# What Makes a Nanobody Fit a DUF6884 Domain? Questions at One Interface

The target is a DUF6884 domain-containing protein from Flavobacteriales, and the binder is a nanobody.

Target sequence: MAKKVYVTYCSAEKSKETKDLPAIDRYESDRIDYVHALAKQDKARFMILSGKFGLLEPSTKIPYYDHLLKAFETNRLGKTVAKQLKQHKGISIVFHSHWIDKDMQVAPYIEVMTDACELAKIPFELMILDEEVSL

Starting nanobody sequence: QVQLVESGGGLVQPGGRLRLSCAASGFKYKIVITQWYRQSPGTERELVAAILKNGQIVDYGDSVKGRFTISRDNAKTTVYLEMNSLKPEDTATYYCSAWDVVQQYWGRGTQVTVSS

Backbone model:
């Protein structure tokens, strides 16, 4: 049985601290914190999908950046994420996301994750977050 | 030019069945999610069903669970909505919608009328 890795996308709101911070501390998002806690509860691994860096462990230190993932970037990022995924054996991805109607900018992240999982031959599941969870 | 074309609507008696089709063409980017929505006069449009590009069924509206099934063909150019055990409350205009990575597109809709 494949081990589940819970993933959610990054946030626009970020700490402006000048030093590199762990990804979980760089992004300022109640949604990311919620999915991280859910992964701990379910004893699943947790990763963050960055529009700039691809998949990140929560402890991976990253600099401040300001980048919105655009449609033309999804093919390249998908290939990057696929390479990252191939380094892990026996996993499946559960991508936690708001529905497109609530957060229209999620479509590029869904495309990146589904393409990457297809390329890496990793099972993929989209899990829709409750409306109460913040963006 | 992007097009979504619905077909298969019509008039049926309660308890009947219909199969709606949504044919997609002209997309520059891959379709990420295809959805069926419906709207009756005087109401807000509601989600009926959604399917992800990998074939995962993402959601069914509560009022249609167990009666409607979303699916797609192997070529991934046509998405279907099979509607069984139809009720007068299912009377609505049914719209196909699809997202690529840039934006949402809508079809013109097809009318479904369930009347005794």
């Amino acid at each position: 049985m494949a081990k589940k890795v819970y993933v959610t996308y990054c946030s626009a709101e970020k700490s402006k601290e000048t030093k590199d911070l762990p990804a979980i501390d760089r992004y300022e998002s109640d949604r990311i914190d919620y999915v991280h806690a859910l992964a701990k509860q379910d004893k699943a691994r947790f990763m963050i999908l960055s529009g700039k860096f691809g998949l990140l462990e929560p402890s991976t230190k990253i600099p401040y950046y300001d980048h919105l993932l655009k449609a033309f970037e999804t093919n390249r990022l998908g290939k990057t994420v696929a390479k990252q995924l191939k380094q892990h054996k026996g996993i499946s991805i559960v991508f936690h996301s708001h529905w497109i109607d609530k957060d229209m900018q999620v479509a590029p992240y869904i495309e990146v994750m589904t393409d990457a999982c297809e390329l890496a031959k990793i099972p993929f599941e989209l899990m829709i977050l409750d409306e109460e969870v913040s963006l | 030019q992007v097009q979504l074309v619905e077909s298969g609507g019509g008039l049926v008696q309660p308890g009947g069945r219909l199969r709606l089709s949504c044919a997609a063409s002209g997309f520059k980017y891959k379709i990420v999610i295809t959805q069926w929505y419906r709207q009756s006069p005087g109401t807000e449009r509601e989600l009926v069903a959604a399917i992800l590009k990998n074939g995962q069924i993402v959601d069914y509206g509560d009022s249609v669970k167990g009666r409607f099934t979303i699916s797609r063909d192997n070529a991934k150019t046509t998405v279907y909505l099979e509607m069984n055990s139809l009720k007068p409350e299912d009377t609505a205009t049914y719209y196909c919608s699809a997202w690529d990575v840039v934006q949402q597109y809508w079809g013109r809709g097809t009318q479904v009328t369930v009347s005794s």

Residues are numbered sequentially along each chain. Both chains have a W99 and a D101, so watch whose residue is meant.

The target's site mixes greasy and acidic surface. Its W99, I100, M104, A107, P108 and I110 offer hydrophobic contacts, as do F124, L126 and I128 on neighboring strands. Among them sit the acids D101, E111 and D115. The starting nanobody meets the greasy surface with I33, V32, L52, V58 and its own W99, while its K30 and K53 form salt bridges with the acids.

Structures and outcomes alike are computed, not measured: each edit is judged from a predicted complex, at the interface. Whether any design really binds is unknown. Each trial edits the parent, meaning the best design so far.

## 1. N54->S

What happens when N54, in the binder's CDR2, becomes serine, a smaller polar residue?

Result: the edit is expected to hurt binding badly, and the parent stays. N54 only grazes the target's F124, and the model finds no dependable placement for the serine version. So slight a contact does not explain so large a loss.

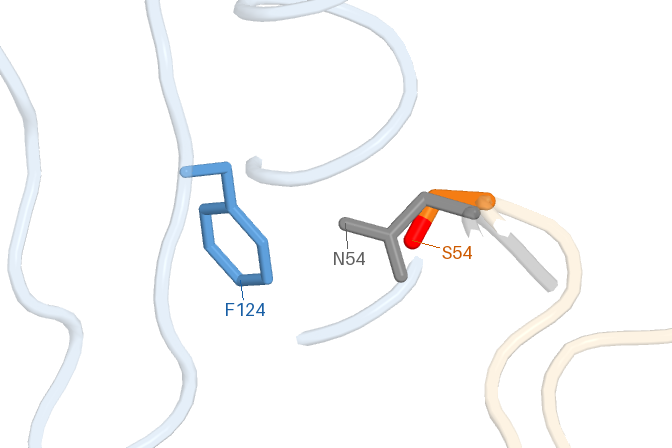
Close-up of N54->S near the target's F124, with the old side chain gray, the new one orange and the target blue. The close-ups each come from a single predicted structure, whose polar contacts are dashed; some don't hold up in repeat predictions, and the text doesn't count them.

## 2. L52->A

L52 is also in CDR2. What if its side chain is cut back to alanine's single methyl group?

Result: predicted binding is greatly reduced, so the parent is kept. L52 rests against the target's F124 and L126. Alanine is still hydrophobic but much smaller, so lost greasy contact is a likely reason. The edited complex has no reliable pose in which to check this.

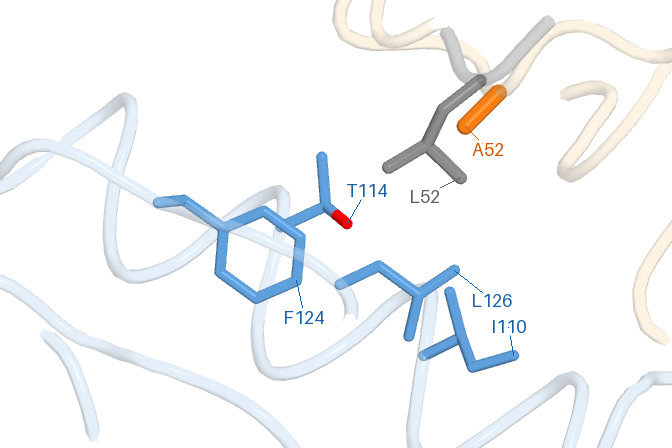
Close-up of L52->A with the target's I110, T114, F124 and L126.

## 3. I31->L + I33->L

Two CDR1 isoleucines become leucines, keeping their size and greasiness but changing their branching. Does shape alone matter?

Result: the pair is expected to reduce affinity, a plain loss but not among the largest kind, and it is not carried forward. In the parent, I31 has no lasting target contact, while I33 packs against the target's W99 and I100. Leucine's different shape may suit that spot less well, but the edits came together and the new pose is uncertain, so neither can be blamed alone.

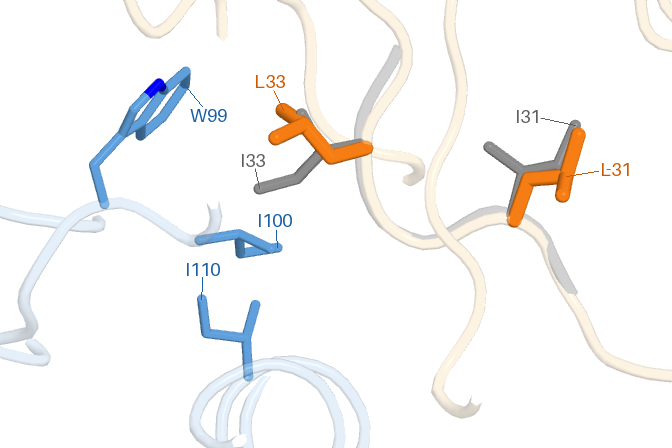
Close-up of I31->L and I33->L with the target's W99, I100 and I110.

## 4. N54->Y

Back to N54. What does a large aromatic side chain with a hydroxyl do there?

Result: predicted binding is essentially unchanged, and the parent remains. Y54 reaches the target's T114, D115 and E118 and hydrogen-bonds to D115. Meanwhile K30 loses its salt bridge with D115, and Q56 loses both its packing on E125 and its hydrogen bond to the backbone of L126. The new contacts probably pay only for the old ones.

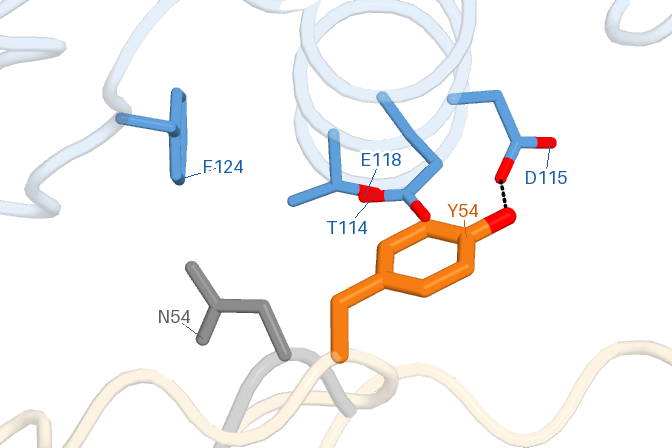
Close-up of N54->Y with the target's T114, D115, E118 and F124.

## 5. L52->N + D100->T

Here L52 becomes a polar asparagine, while D100, an acid in CDR3, becomes an uncharged threonine. Can the interface absorb both?

Result: the pair is expected to hurt severely, and the parent stands. L52 packs on the target's F124 and L126, whereas D100 hardly meets A107. A polar side chain suits a greasy contact poorly, which may explain part of the loss. With no trustworthy new pose, the two effects cannot be separated.

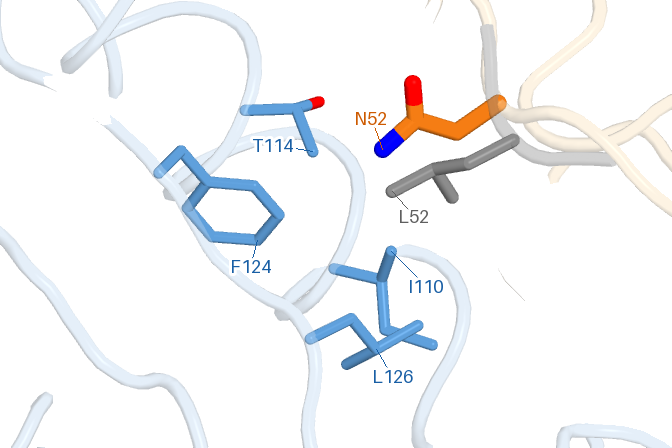
Close-up of L52->N with the target's I110, T114, F124 and L126.

## 6. Y29->R

Could a long, positively charged arginine replace the aromatic Y29 in CDR1?

Result: affinity is expected to fall sharply, and the edit is dropped. Y29 packs on the target's small, nonpolar A71. Arginine's charge may be poorly suited to that neighbor, though the model settles on no clear arrangement that would show it.

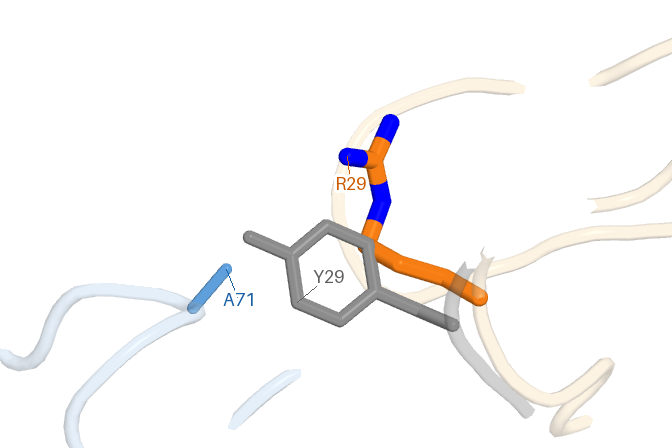
Close-up of Y29->R with the target's A71.

## 7. I33->T + L52->N

What if CDR1 and CDR2 each trade a greasy side chain for a more polar one?

Result: predicted binding is much reduced, and the parent is unchanged. I33 had covered the target's W99 and I100, and L52 its F124 and L126. Losing hydrophobic character at both places is a reasonable suspect, but the edited pose is unreliable and the trial does not divide the blame.

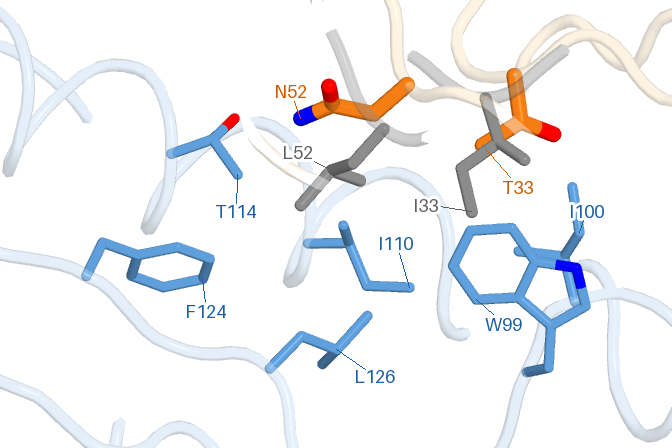
Close-up of I33->T and L52->N with the target's W99, I100, I110, T114, F124 and L126.

## 8. I33->F + L52->D

This time I33 becomes a large aromatic and L52 a negatively charged acid. Can one make up for the other?

Result: the combination is expected to hurt binding badly, so the parent carries on. The original residues pack on the target's W99 and I100, and on F124 and L126. An acid facing that second, greasy pair is likely to be unfavorable. What phenylalanine does by itself stays open, as no confident placement emerges.

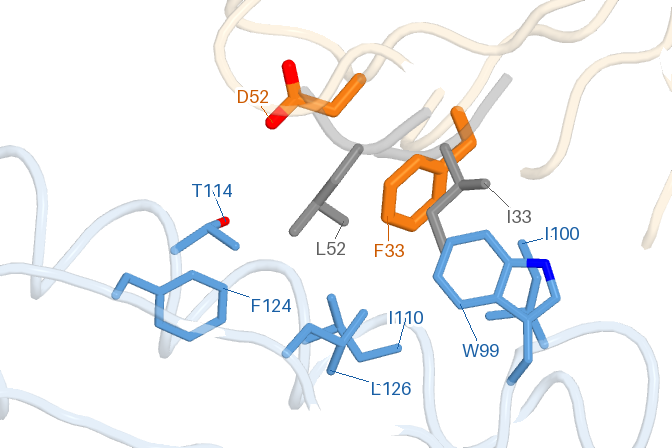
Close-up of I33->F and L52->D with the target's W99, I100, I110, T114, F124 and L126.

## 9. V32->Y + Q56->Y

Two tyrosines arrive, one at V32 in CDR1 and one at Q56 in CDR2. Is more aromatic surface useful here?

Result: a large drop in predicted binding follows, and neither edit is kept. V32 packs on the target's I110. Q56 packs on E125 and L126 and hydrogen-bonds to the backbone of L126. Either tyrosine may be too bulky for its place, but the pair gives no dependable pose and no way to tell which does the harm.

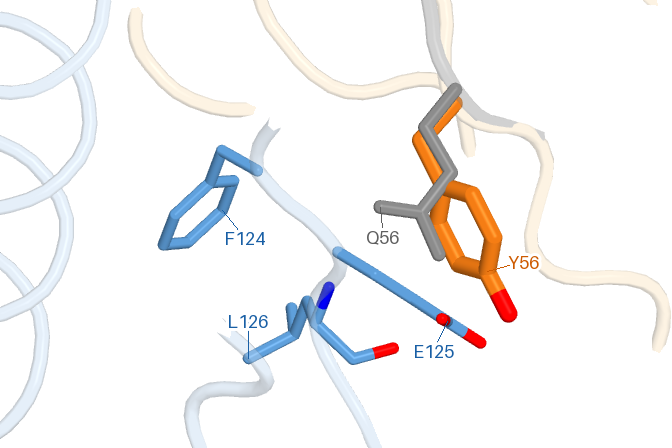
Close-up of Q56->Y laid onto the earlier design's pose, with the target's F124, E125 and L126.

## 10. V32->F

Now V32 changes alone, to phenylalanine. Does a greasy aromatic fit?

Result: the edit is expected to reduce affinity strongly, and the parent holds. Phenylalanine keeps the hydrophobic character that V32 brings to the target's I110, so greasiness alone is evidently not enough. Its greater bulk is a plausible problem, though the predicted placement is too uncertain to confirm it.

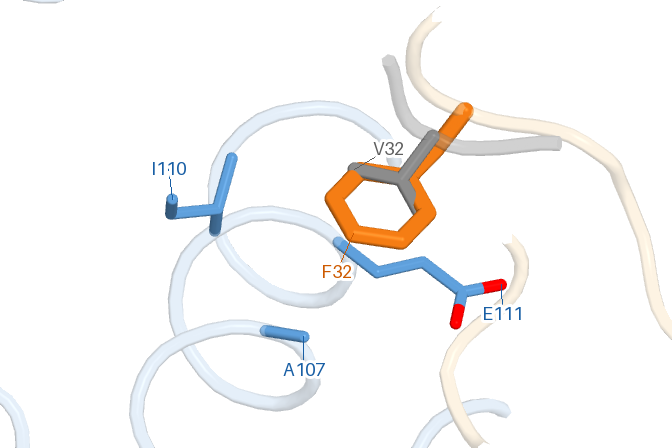
Close-up of V32->F with the target's A107, I110 and E111.

## 11. I33->Y

What if I33 becomes tyrosine, an aromatic that also carries a polar hydroxyl?

Result: predicted binding is improved, and this design becomes the parent. Y33 keeps the packing on the target's W99 and I100 and adds hydrogen bonds to D101 and to the backbone of I100. Elsewhere, V32 now reaches I100, D59 packs on the target's W99, and the binder's W99 hydrogen-bonds to D101. Q35 gives up its packing on W99, and V101 its contact with P108. Combining aromatic packing with polar bonding probably explains the gain.

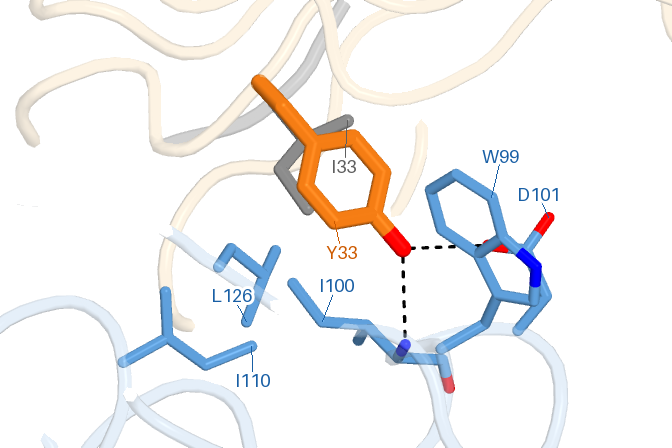
Close-up of I33->Y with the target's W99, I100, D101, I110 and L126.

## 12. V32->K + Y33->L

In the new parent, V32 becomes a charged lysine and Y33 a greasy leucine. Does the interface tolerate the exchange?

Result: the pair is expected to be very damaging, so the parent keeps V32 and Y33. V32 packs on the target's I100 and I110. Y33 packs on W99 and I100 and makes the hydrogen bonds just described, which leucine's side chain cannot make. Lysine's charge also seems ill-suited to two isoleucines. The pose is not reliable, and the shares of the loss remain unknown.

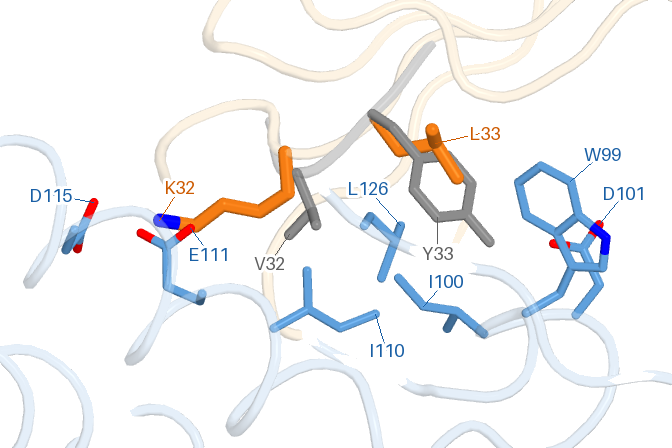
Close-up of V32->K and Y33->L laid onto the earlier design's pose, with the target's W99, I100, D101, I110, E111, D115 and L126.

## 13. V32->I

What does one extra carbon do at V32, turning valine into isoleucine?

Result: the edit is expected to help, and it joins Y33 in the parent. I32 keeps the contacts with the target's I100 and I110 and adds A107, while V101 regains P108. A slightly larger hydrophobic side chain probably fills this spot better, without the bulk of an aromatic ring.

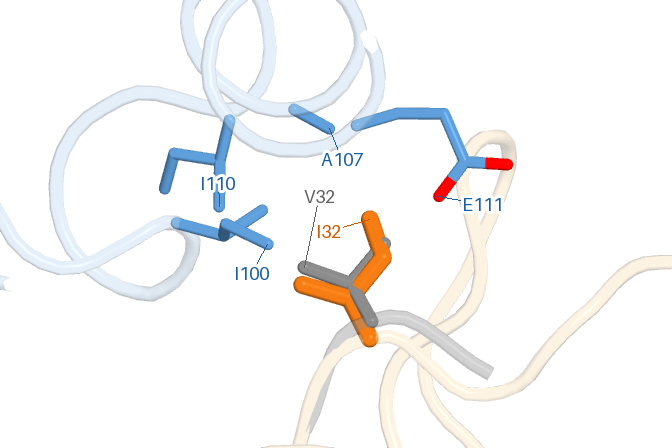
Close-up of V32->I with the target's I100, A107, I110 and E111.

## 14. Y33->N

Can a small polar asparagine stand in for Y33?

Result: predicted binding is greatly reduced, and Y33 stays. N33 still packs on the target's W99 but loses I100 and both hydrogen bonds. Q35 also loses its hydrogen bond to D101, L47 its packing on W99, and N54 its hydrogen bond to the backbone of F124. I32 gains only E111. Asparagine lacks the aromatic ring, and its smaller size probably leaves too much unfilled.

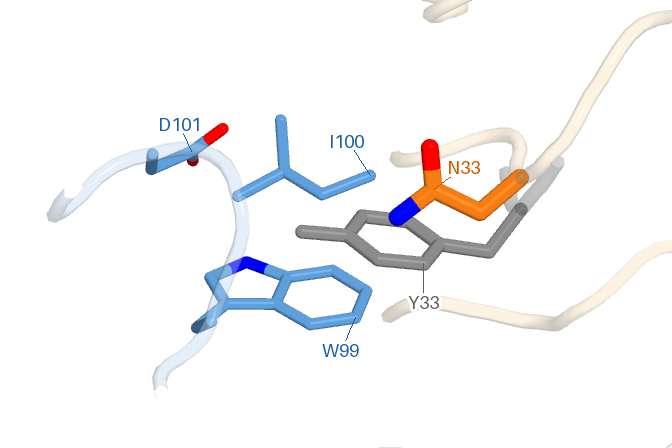
Close-up of Y33->N with the target's W99, I100 and D101.

## 15. D100->T

D100 changes on its own this time. Does losing its negative charge matter?

Result: predicted binding is about the same, and the parent is retained. Both aspartate and threonine merely skim the target's A107. K53 swaps its salt bridge with E111 for one with E118, trading one acidic partner for another, which fits a neutral outcome.

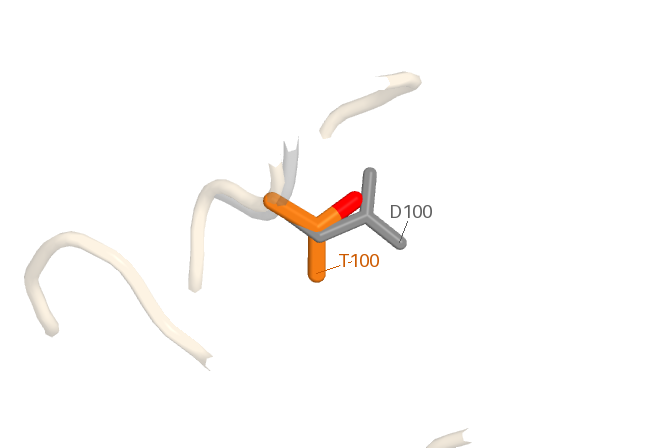
Close-up of D100->T, where no target residue is close enough to be drawn.

## 16. Y29->F + V58->I

Y29 loses its hydroxyl, and V58 in CDR2 gains a carbon. What do these small changes do together?

Result: the pair is expected to enhance affinity, and both edits enter the parent. Position 29 has no lasting target contact before or after. V58 packs on the target's W99 and I128, and I58 adds L126. That extra greasy contact may contribute, but the trial does not isolate either edit.

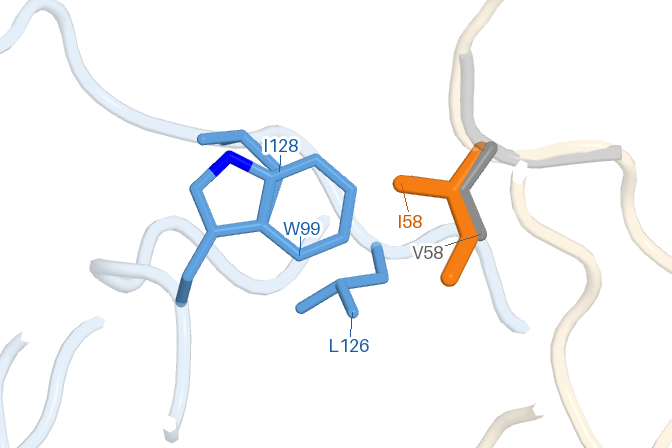
Close-up of V58->I with the target's W99, L126 and I128.

## 17. K30->R

Arginine and lysine are both positively charged. Is one better at K30?

Result: no real change in predicted binding is seen, and K30 remains. Arginine keeps the salt bridge with the target's D115 and adds one with E118. In exchange, L52 loses its packing on T114, and K53 its hydrogen bond to T114. The gain and losses plausibly cancel.

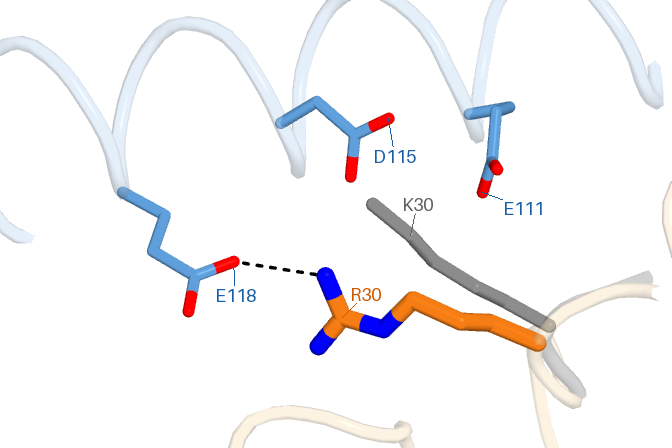
Close-up of K30->R with the target's E111, D115 and E118.

## 18. V102->S

Finally, V102 in CDR3 becomes a smaller, polar serine. Does a residue at the edge of contact count?

Result: the edit is expected to hurt, a plain loss, and V102 stays. Valine lightly touches the target's A71 and M104, while serine only brushes M104. Q104 also loses its hydrogen bond to D101. Less hydrophobic contact and the missing bond may both contribute.

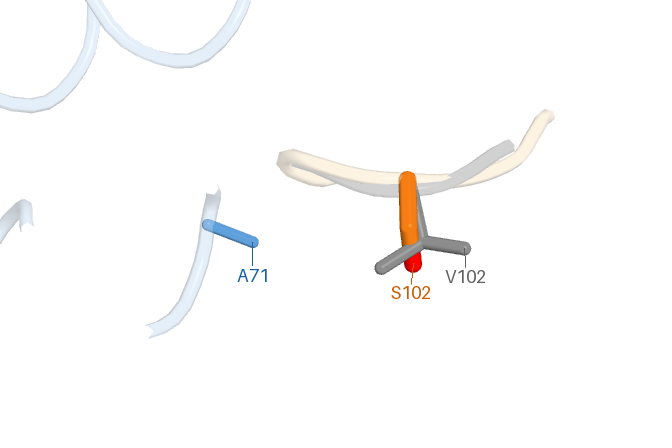
Close-up of V102->S with the target's A71.

## The best design

The best design carries Y29->F, V32->I, I33->Y and V58->I, and its predicted binding is far better than the start's.

Final nanobody sequence: QVQLVESGGGLVQPGGRLRLSCAASGFKFKIIYTQWYRQSPGTERELVAAILKNGQIIDYGDSVKGRFTISRDNAKTTVYLEMNSLKPEDTATYYCSAWDVVQQYWGRGTQVTVSS

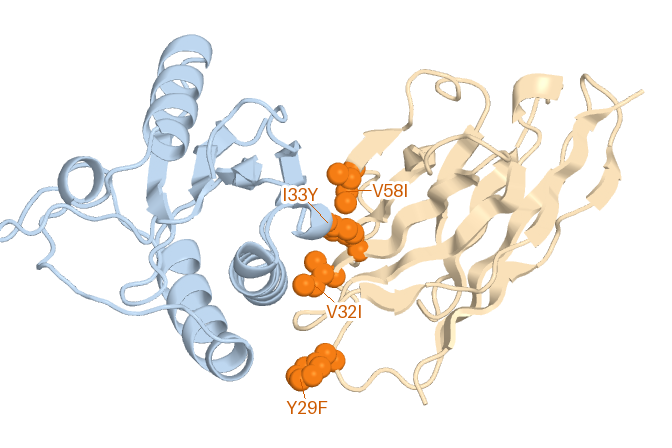
The whole final complex, with the target pale blue, the binder pale orange and the side chains that differ from the start shown as orange spheres.

## What this target wants from a binder

The predictions favor tyrosine at binder position 33, where it packs on the target's W99 and I100 and hydrogen-bonds to D101 and the backbone of I100. Asparagine fails there on its own; leucine, threonine and phenylalanine appear only in losing pairs, so their separate effects are less certain.

At position 32 they favor a mid-sized, branched greasy residue, isoleucine over valine, against I100, A107 and I110. Phenylalanine is predicted to be harmful; tyrosine and lysine are doubtful, having been tried only in pairs.

Position 52 should keep leucine against F124 and L126. Alanine is predicted to be costly, and the pairs containing asparagine or aspartate also lose. Isoleucine at 58 looks promising beside W99, L126 and I128, though it arrived with phenylalanine at 29. Arginine at 29 is best avoided.

Around the greasy core, a positive charge at 30 suits D115, with lysine and arginine about equal. Position 54 accepts asparagine or tyrosine but not serine, for reasons the contacts leave unclear. Position 100 tolerates threonine, while 102 is better left as valine. Overall, the predictions favor well-filled hydrophobic contacts, polar groups that reach D101, and positive charge near the acids, and they warn against shrinking the core residues.